The target is a flavodoxin family protein from Succinatimonas hippei.

Target sequence: MKSLVLVSSKTGNTYKIARYVQKGFGCGCDLKRTTEKYDLSAYDTVLVGFWLDSGHVDNDSLSVLKSLYYKKVGIFGTLGGDPQSEAAAKVMQSAIAALKEGHRGNRLLGTFWVQGKISKQVLNLMYEKFPGLKEDPKHVERIAKAAVHPDAADRLKALLKAQYWQEKALKIKARG

Starting minibinder: MSESEEELKKRLKKALKRARKAYKKNPEEFNEAWQVFERFVREHNLSPEQFVNALETMLDVLEE

Computed backbone of the complex, before any changes:
Amino acid sequence: MKSLVLVSSKTGNTYKIARYVQKGFGCGCDLKRTTEKYDLSAYDTVLVGFWLDSGHVDNDSLSVLKSLYYKKVGIFGTLGGDPQSEAAAKVMQSAIAALKEGHRGNRLLGTFWVQGKISKQVLNLMYEKFPGLKEDPKHVERIAKAAVHPDAADRLKALLKAQYWQEKALKIKARG
Amino acid sequence: MSESEEELKKRLKKALKRARKAYKKNPEEFNEAWQVFERFVREHNLSPEQFVNALETMLDVLEE
């Protein structure tokens, strides 16, 4: 089994998670950004990490997902909002749909979200609605903790999901 | 085999001792990690070995 974590990341949040996905998957799993040179034909398993670009899967990740043929694929993303929200679910479903488009023989290993730090755009909207929040000691502490990402819970989630995906991938026969 | 099961029981006993130490060190961080672990266990049909592996992974993270 040859595996690659292929990650699109604007601020580095998704790339940091991708390193733990690589570690948890193990077995010499490679890690590359979508901006690097890579050869998908070298891999039977591809783990795709994406970021939200204006509420949607970023274009690099969509292109990757639509270009995969006969791969075992895991998909993960980072977001600042609630990963249990209907909006988060719709975004992840669009990533899955991009993978399944055209019946290209791909097998989905699973998906997960990691909640990252809240974007400055979202923070500015929150401060506009709730001006006192910026000075609230509990909020300030929460933002400071978020700036030290990934935290232990984020790291654990990525490690456990990747370990499970690796075991699942071993049970799936490869197709040429 | 029964020997493999006995080894898993020993690993589990050791992991529970590590868990108590990790909790005392940082209860908030432990509780957050435990919620991730518990949800992972609920969402997947883990073998006994997979369960112990996951628990040890959580403790490795908390001990860093």

Every structure and binding outcome here is a computed prediction, and none has been measured.

Round 1 combines E28Q, E29P and M58Q. In the starting binder, Glu28 forms a salt bridge with target Lys145, Glu29 rests against target Ala152, and Met58 against target Leu156. When these mutations are modeled, the complex is strongly destabilized. No reliable binding pose emerges. Proline may distort the binder's second helix, while the glutamines give up a charge pair and a hydrophobic contact.

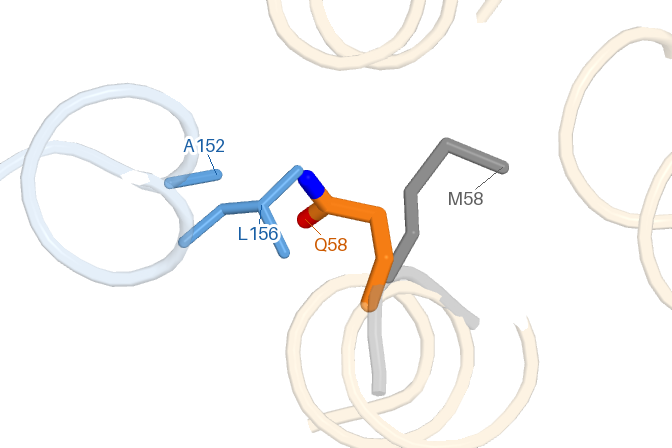
M58Q near target Ala152 and Leu156, overlaid on the earlier design's pose, with the old side chain gray, the new one orange and target residues blue. These views use one predicted model apiece and draw its polar contacts as dashes; the description keeps to bonds found in a majority of the models.

Round 2 tries A33S, F40L and H44I. Binder Ala33 grazes target Leu156, Phe40 lies against target Leu160 and Tyr164, and His44 meets target Lys161 and Tyr164. The variant shows much poorer predicted binding. Its placement is uncertain, but replacing two flat rings with branched side chains may spoil the fit around target Tyr164.

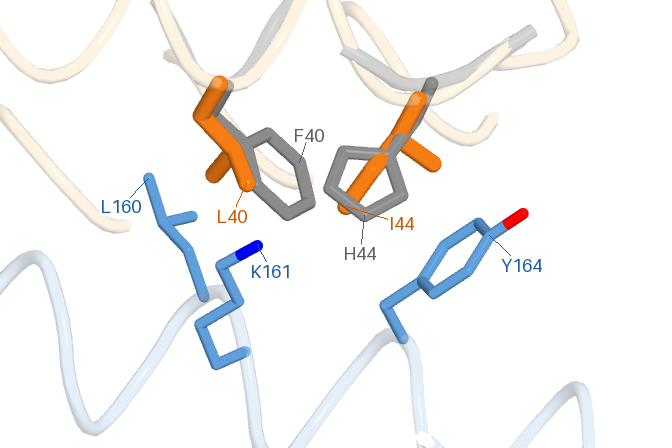
F40L and H44I, overlaid on the earlier design's pose, with target Leu160, Lys161 and Tyr164.

Round 3 pairs F40L with H44F, changing the same two binder rings beside target Leu160, Lys161 and Tyr164. In this variant, predicted recognition of the target is far poorer. The model again settles on no dependable pose. A ring at binder position 44 is not enough here: leucine may fit position 40 badly, or histidine's polar nitrogens may matter.

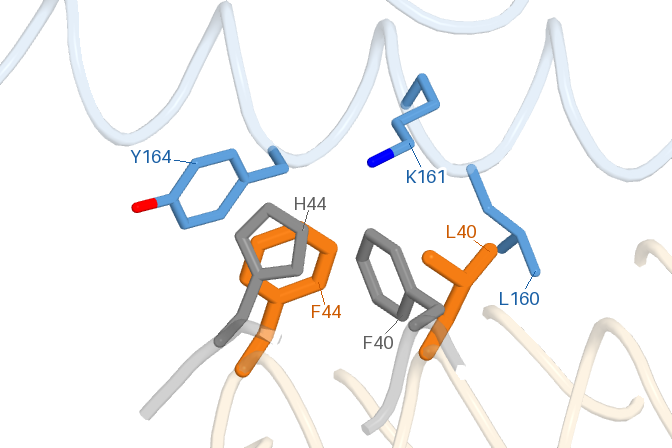
F40L and H44F with target Leu160, Lys161 and Tyr164.

Round 4 makes H44M and E64W. Binder His44 contacts target Lys161 and Tyr164, and the terminal Glu64 forms a salt bridge with target Lys23. Modeling the pair leaves the complex greatly destabilized, with no trustworthy pose. Both mutations replace polar groups with hydrophobic ones, and tryptophan cannot supply the side-chain charge that probably helps hold the binder's tail.

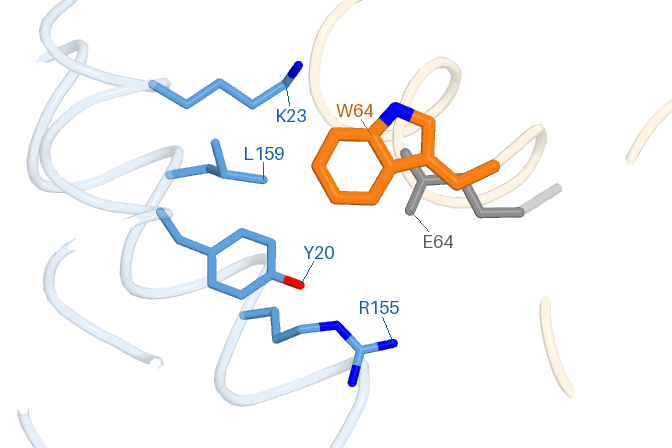
E64W with target Tyr20, Lys23, Arg155 and Leu159.

Round 5 introduces N31K, F40H and T57S. Binder Asn31 has no lasting target contact, Phe40 lies against target Leu160 and Tyr164, and Thr57 touches target Leu159 and Leu160 while hydrogen bonding to Gln163. The variant shows better predicted binding and becomes the template, the design on which further mutations are made.

Binder Lys31 stays off the interface, His40 keeps target Leu160, and Ser57 keeps target Leu159 and the bond to Gln163. Elsewhere, binder Glu64 gains packing and a hydrogen bond with target Tyr20, while binder Leu46 leaves target Tyr164. The smaller side chains may let the binder settle differently, though no single mutation can be credited.

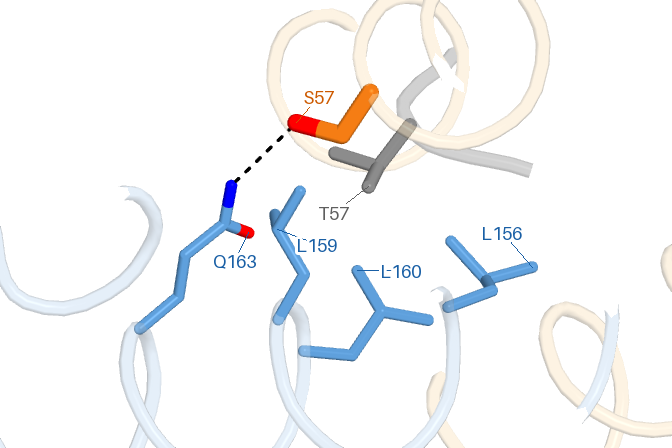
T57S with target Leu156, Leu159, Leu160 and Gln163.

Round 6 tests V36P, F37Y and V61G. Binder Val36 sits against target Ala153, Leu156 and Lys157, Phe37 brushes target Leu156 and Leu160, and Val61 covers target Ala152, Arg155 and Leu156. Predicted recognition is much poorer, and the binder cannot be placed with confidence. Proline and glycine both tend to weaken helices, and here they also replace the valines that flank target Leu156.

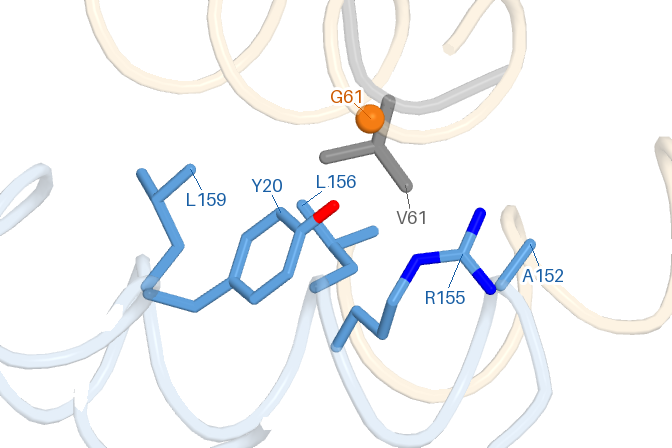
V61G, overlaid on the earlier design's pose, with target Tyr20, Ala152, Arg155, Leu156 and Leu159.

Round 7 brings K10R and E32D. Binder Lys10 makes no persistent contact, and Glu32 sits near the like charge of target Asp151. When the pair is modeled, the complex is stabilized, and both mutations enter the template. Binder Arg10 remains away from the target and Asp32 is still close to target Asp151, so the contacts do not explain the gain.

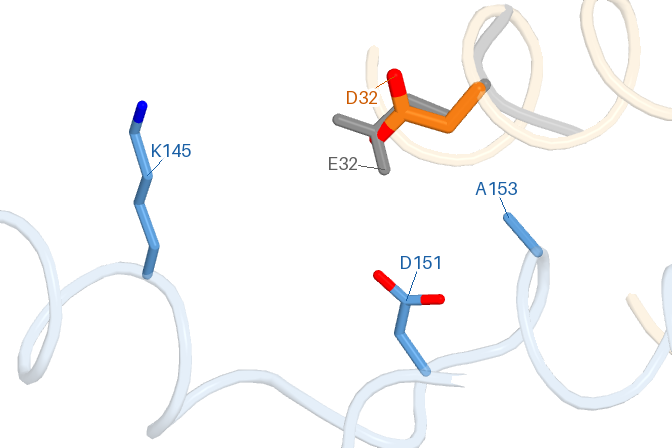
E32D with target Lys145, Asp151 and Ala153.

Round 8 combines V36W and Q50L. Binder Val36 fits against target Ala153, Leu156 and Lys157, while Gln50 only skims target Glu167. The variant shows far poorer predicted binding and yields no convincing pose. Tryptophan is probably too large for the valine's space, and leucine offers the target's carboxylate no hydrogen bond.

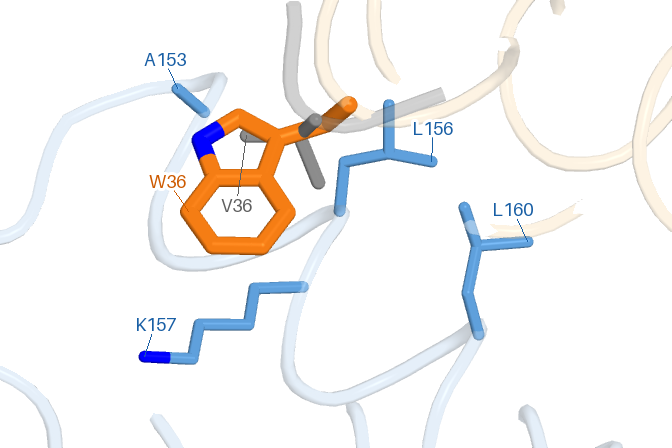
V36W with target Ala153, Leu156, Lys157 and Leu160.

Round 9 makes A33K, F37L and S57K. Binder Ala33 lightly touches target Ala153 and Leu156, Phe37 grazes target Leu156 and Leu160, and Ser57 hydrogen bonds to target Gln163. Modeled recognition falls sharply, leaving the pose unresolved. Long, charged lysines in place of small residues plausibly crowd the target's leucine-rich face.

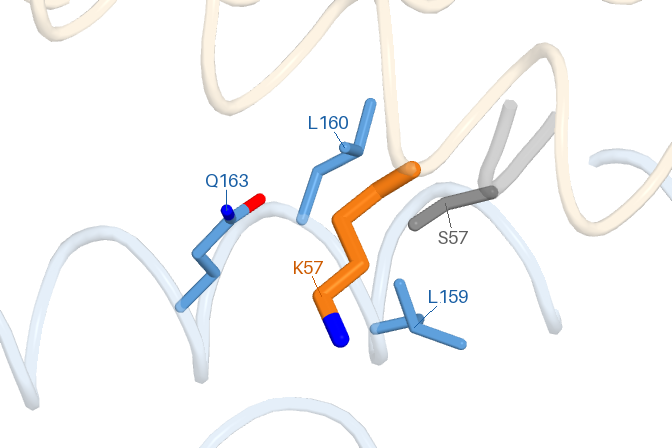
S57K with target Leu159, Leu160 and Gln163.

Round 10 pairs V36E with E64Y. Binder Val36 contacts target Ala153, Leu156 and Lys157. Binder Glu64 lies against target Tyr20, hydrogen bonds to it, and now forms its salt bridge with target Arg155. With these mutations, the modeled complex is severely destabilized and has no reliable arrangement. The likely costs are a charge pushed against a hydrophobic patch and a charge removed from a salt bridge.

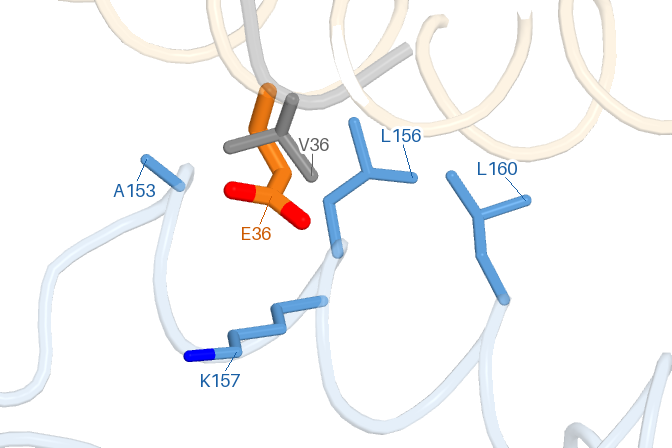
V36E with target Ala153, Leu156, Lys157 and Leu160.

Round 11 tries D32S and N53L. Binder Asp32 is near target Asp151, and Asn53 makes only slight contact with target Gln163. The variant shows better predicted binding and becomes the template. Binder Ser32 brushes target Ala153 with no like-charge pairing, and Leu53 packs against target Gln163. Relief of repulsion and added packing could each contribute, since even a polar glutamine has a carbon stem for leucine to cover.

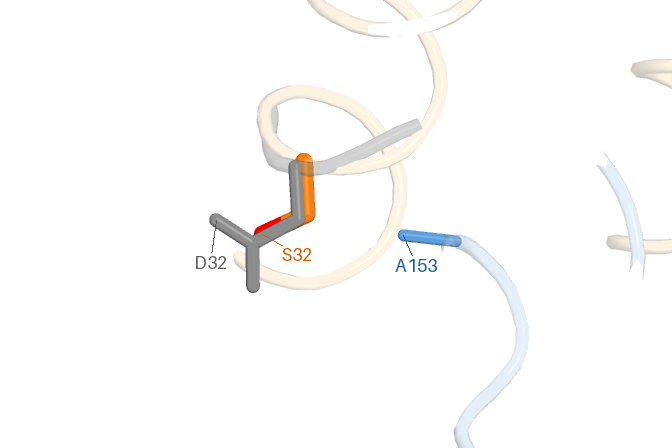
D32S with target Ala153.

Round 12 introduces H44N and E64L. Binder His44 rests on target Tyr164, and Glu64 engages target Tyr20 and Arg155. In this variant, predicted recognition is much poorer. Binder Asn44 still meets target Tyr164 and Leu64 still meets target Tyr20, but the tail's hydrogen bond and salt bridge are gone. This suggests that packing alone cannot replace the glutamate, although losing the histidine ring may also cost something.

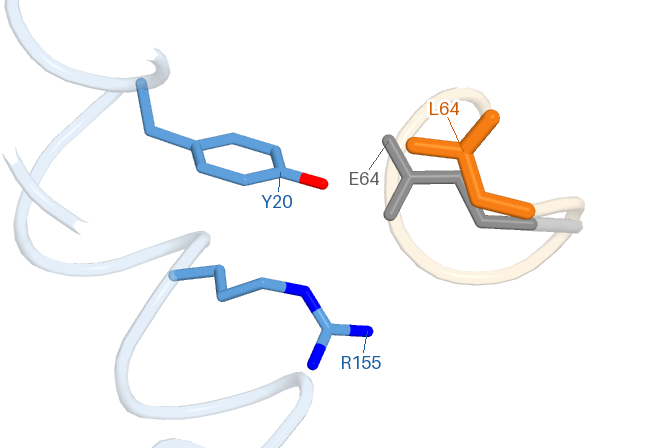
E64L with target Tyr20 and Arg155.

Round 13 tests A33L, Q50E and L53D. Binder Ala33 skims target Ala153 and Leu156, Gln50 now touches and hydrogen bonds to target Glu167, and Leu53 covers target Gln163. When the set is modeled, the complex is strongly destabilized.

Binder Leu33 packs against target Ala152, Ala153 and Leu156, but binder Glu29 loses target Ala152 and Val61 loses target Arg155, as if the added bulk displaced its neighbors. Binder Glu50 trades a hydrogen bond for likely repulsion from target Glu167, and Asp53 hardly reaches target Gln163.

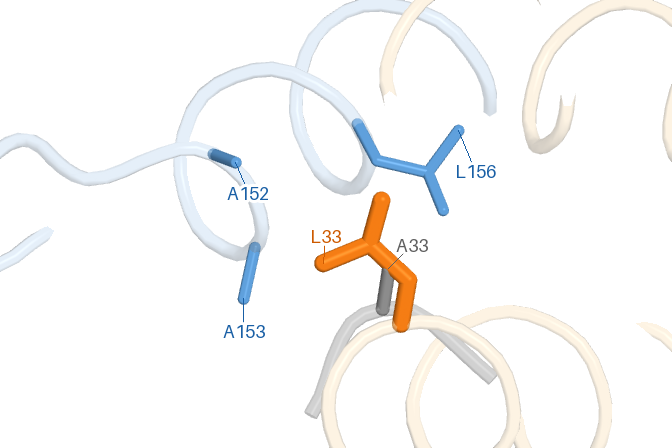
A33L with target Ala152, Ala153 and Leu156.

Round 14 combines E29Y, E43L and Q50A. Binder Glu29 rests on target Ala152, Glu43 grazes target Lys161, and Gln50 bonds to target Glu167. The variant shows poorer predicted binding. Binder Tyr29 keeps the Ala152 contact, Leu43 has no stable partner, and Ala50 only brushes target Glu167. The missing hydrogen bond is a plausible cause, though it is not tested alone.

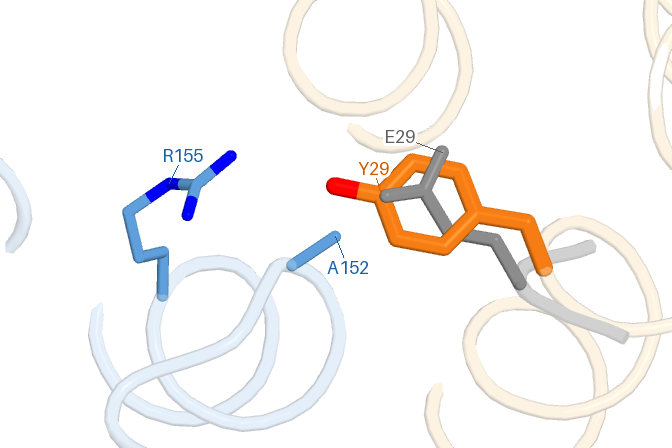
E29Y with target Ala152 and Arg155.

Round 15 makes A33S and S57D. Binder Ala33 lies lightly against target Ala153 and Leu156, and Ser57 touches target Leu159 and bonds to Gln163. Predicted recognition is far poorer. Binder Ser33 gains a hydrogen bond to the backbone of target Ala153, and Asp57 keeps the serine's contacts, but binder Leu53 comes off target Gln163. The cost of stripping water from these more polar groups beside the target's leucines may outweigh the added bond.

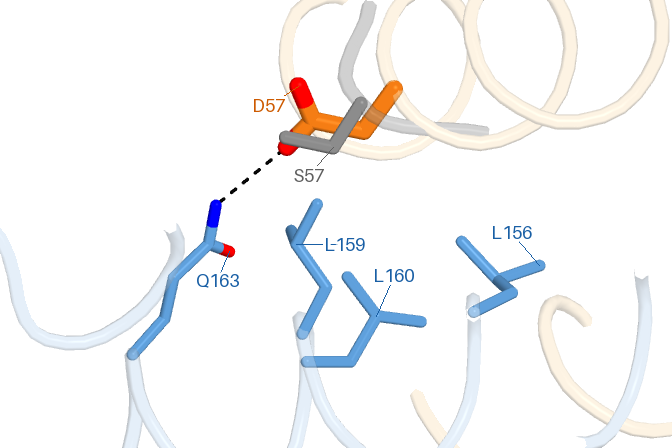
S57D with target Leu156, Leu159, Leu160 and Gln163.

Round 16 pairs L53M with E64D. Binder Leu53 packs against target Gln163, and Glu64 spans target Tyr20 and Arg155. In the model, the complex is greatly destabilized. Binder Met53 retains its contact. Asp64 keeps the hydrogen bond to target Tyr20 but loses the packing there and the salt bridge to target Arg155. Aspartate is one carbon shorter, so reach appears to matter as well as charge.

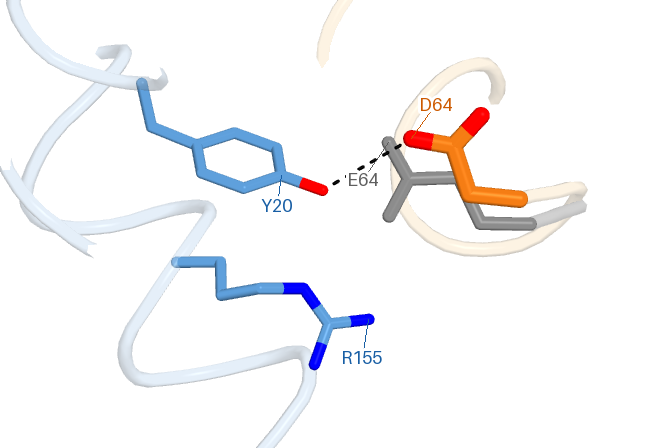
E64D with target Tyr20 and Arg155.

Round 17 tries F37L and L53P. Binder Phe37 brushes target Leu156 and Leu160, and Leu53 lies against target Gln163. The variant shows poorer predicted binding. Binder Leu37 keeps the same light contacts, but Pro53 no longer holds the target, and binder Ser57 loses target Leu159. Proline probably disturbs the third helix, and a salt bridge gained between binder Glu64 and target Lys23 does not make up the loss.

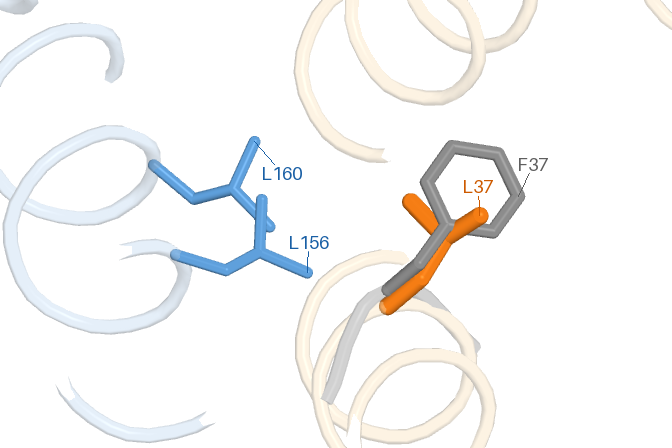
F37L with target Leu156 and Leu160.

The best design is the template from round 11, which carries K10R, N31K, E32S, F40H, N53L and T57S. It is predicted to bind far better than the starting design, with a confidently modeled interface.

Final minibinder: MSESEEELKRRLKKALKRARKAYKKNPEEFKSAWQVFERHVREHNLSPEQFVLALESMLDVLEE

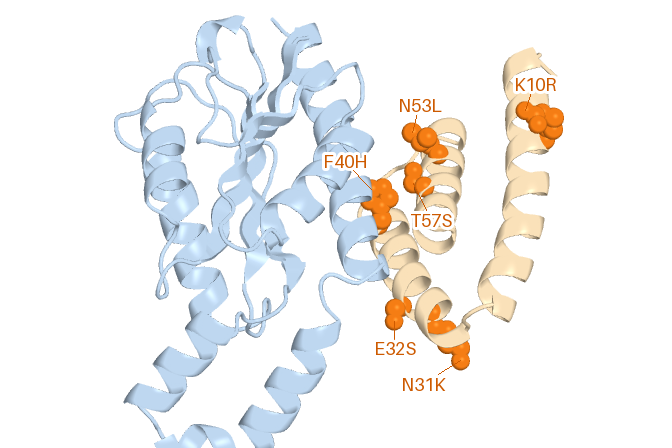
The whole final complex, with the target pale blue, the binder pale orange and side chains that differ from the start as orange spheres.

Every round changes several residues, so the preferences at individual positions remain inferences. The predictions favor a binder that covers the target's helical face around Leu156, Leu159 and Leu160 with modestly sized side chains. Binder Val36, Met58 and Val61 supply hydrophobic packing around target Leu156, with Glu29 against target Ala152. Histidines at binder positions 40 and 44 meet target Leu160 and Tyr164, while a small alanine at 33 and phenylalanine at 37 are best retained.

Around this core, the predictions favor well-matched polar partners. Target Gln163 takes a hydrogen bond from a small, neutral binder Ser57 and packing from Leu53, and target Glu167 pairs with a neutral Gln50. Binder position 64 calls for glutamate, with the charge and length to engage both target Tyr20 and Arg155. The models disfavor acidic side chains facing target Asp151 or Glu167, bulk or charge at binder positions 33, 36 and 57, and proline or glycine in the contacting helices.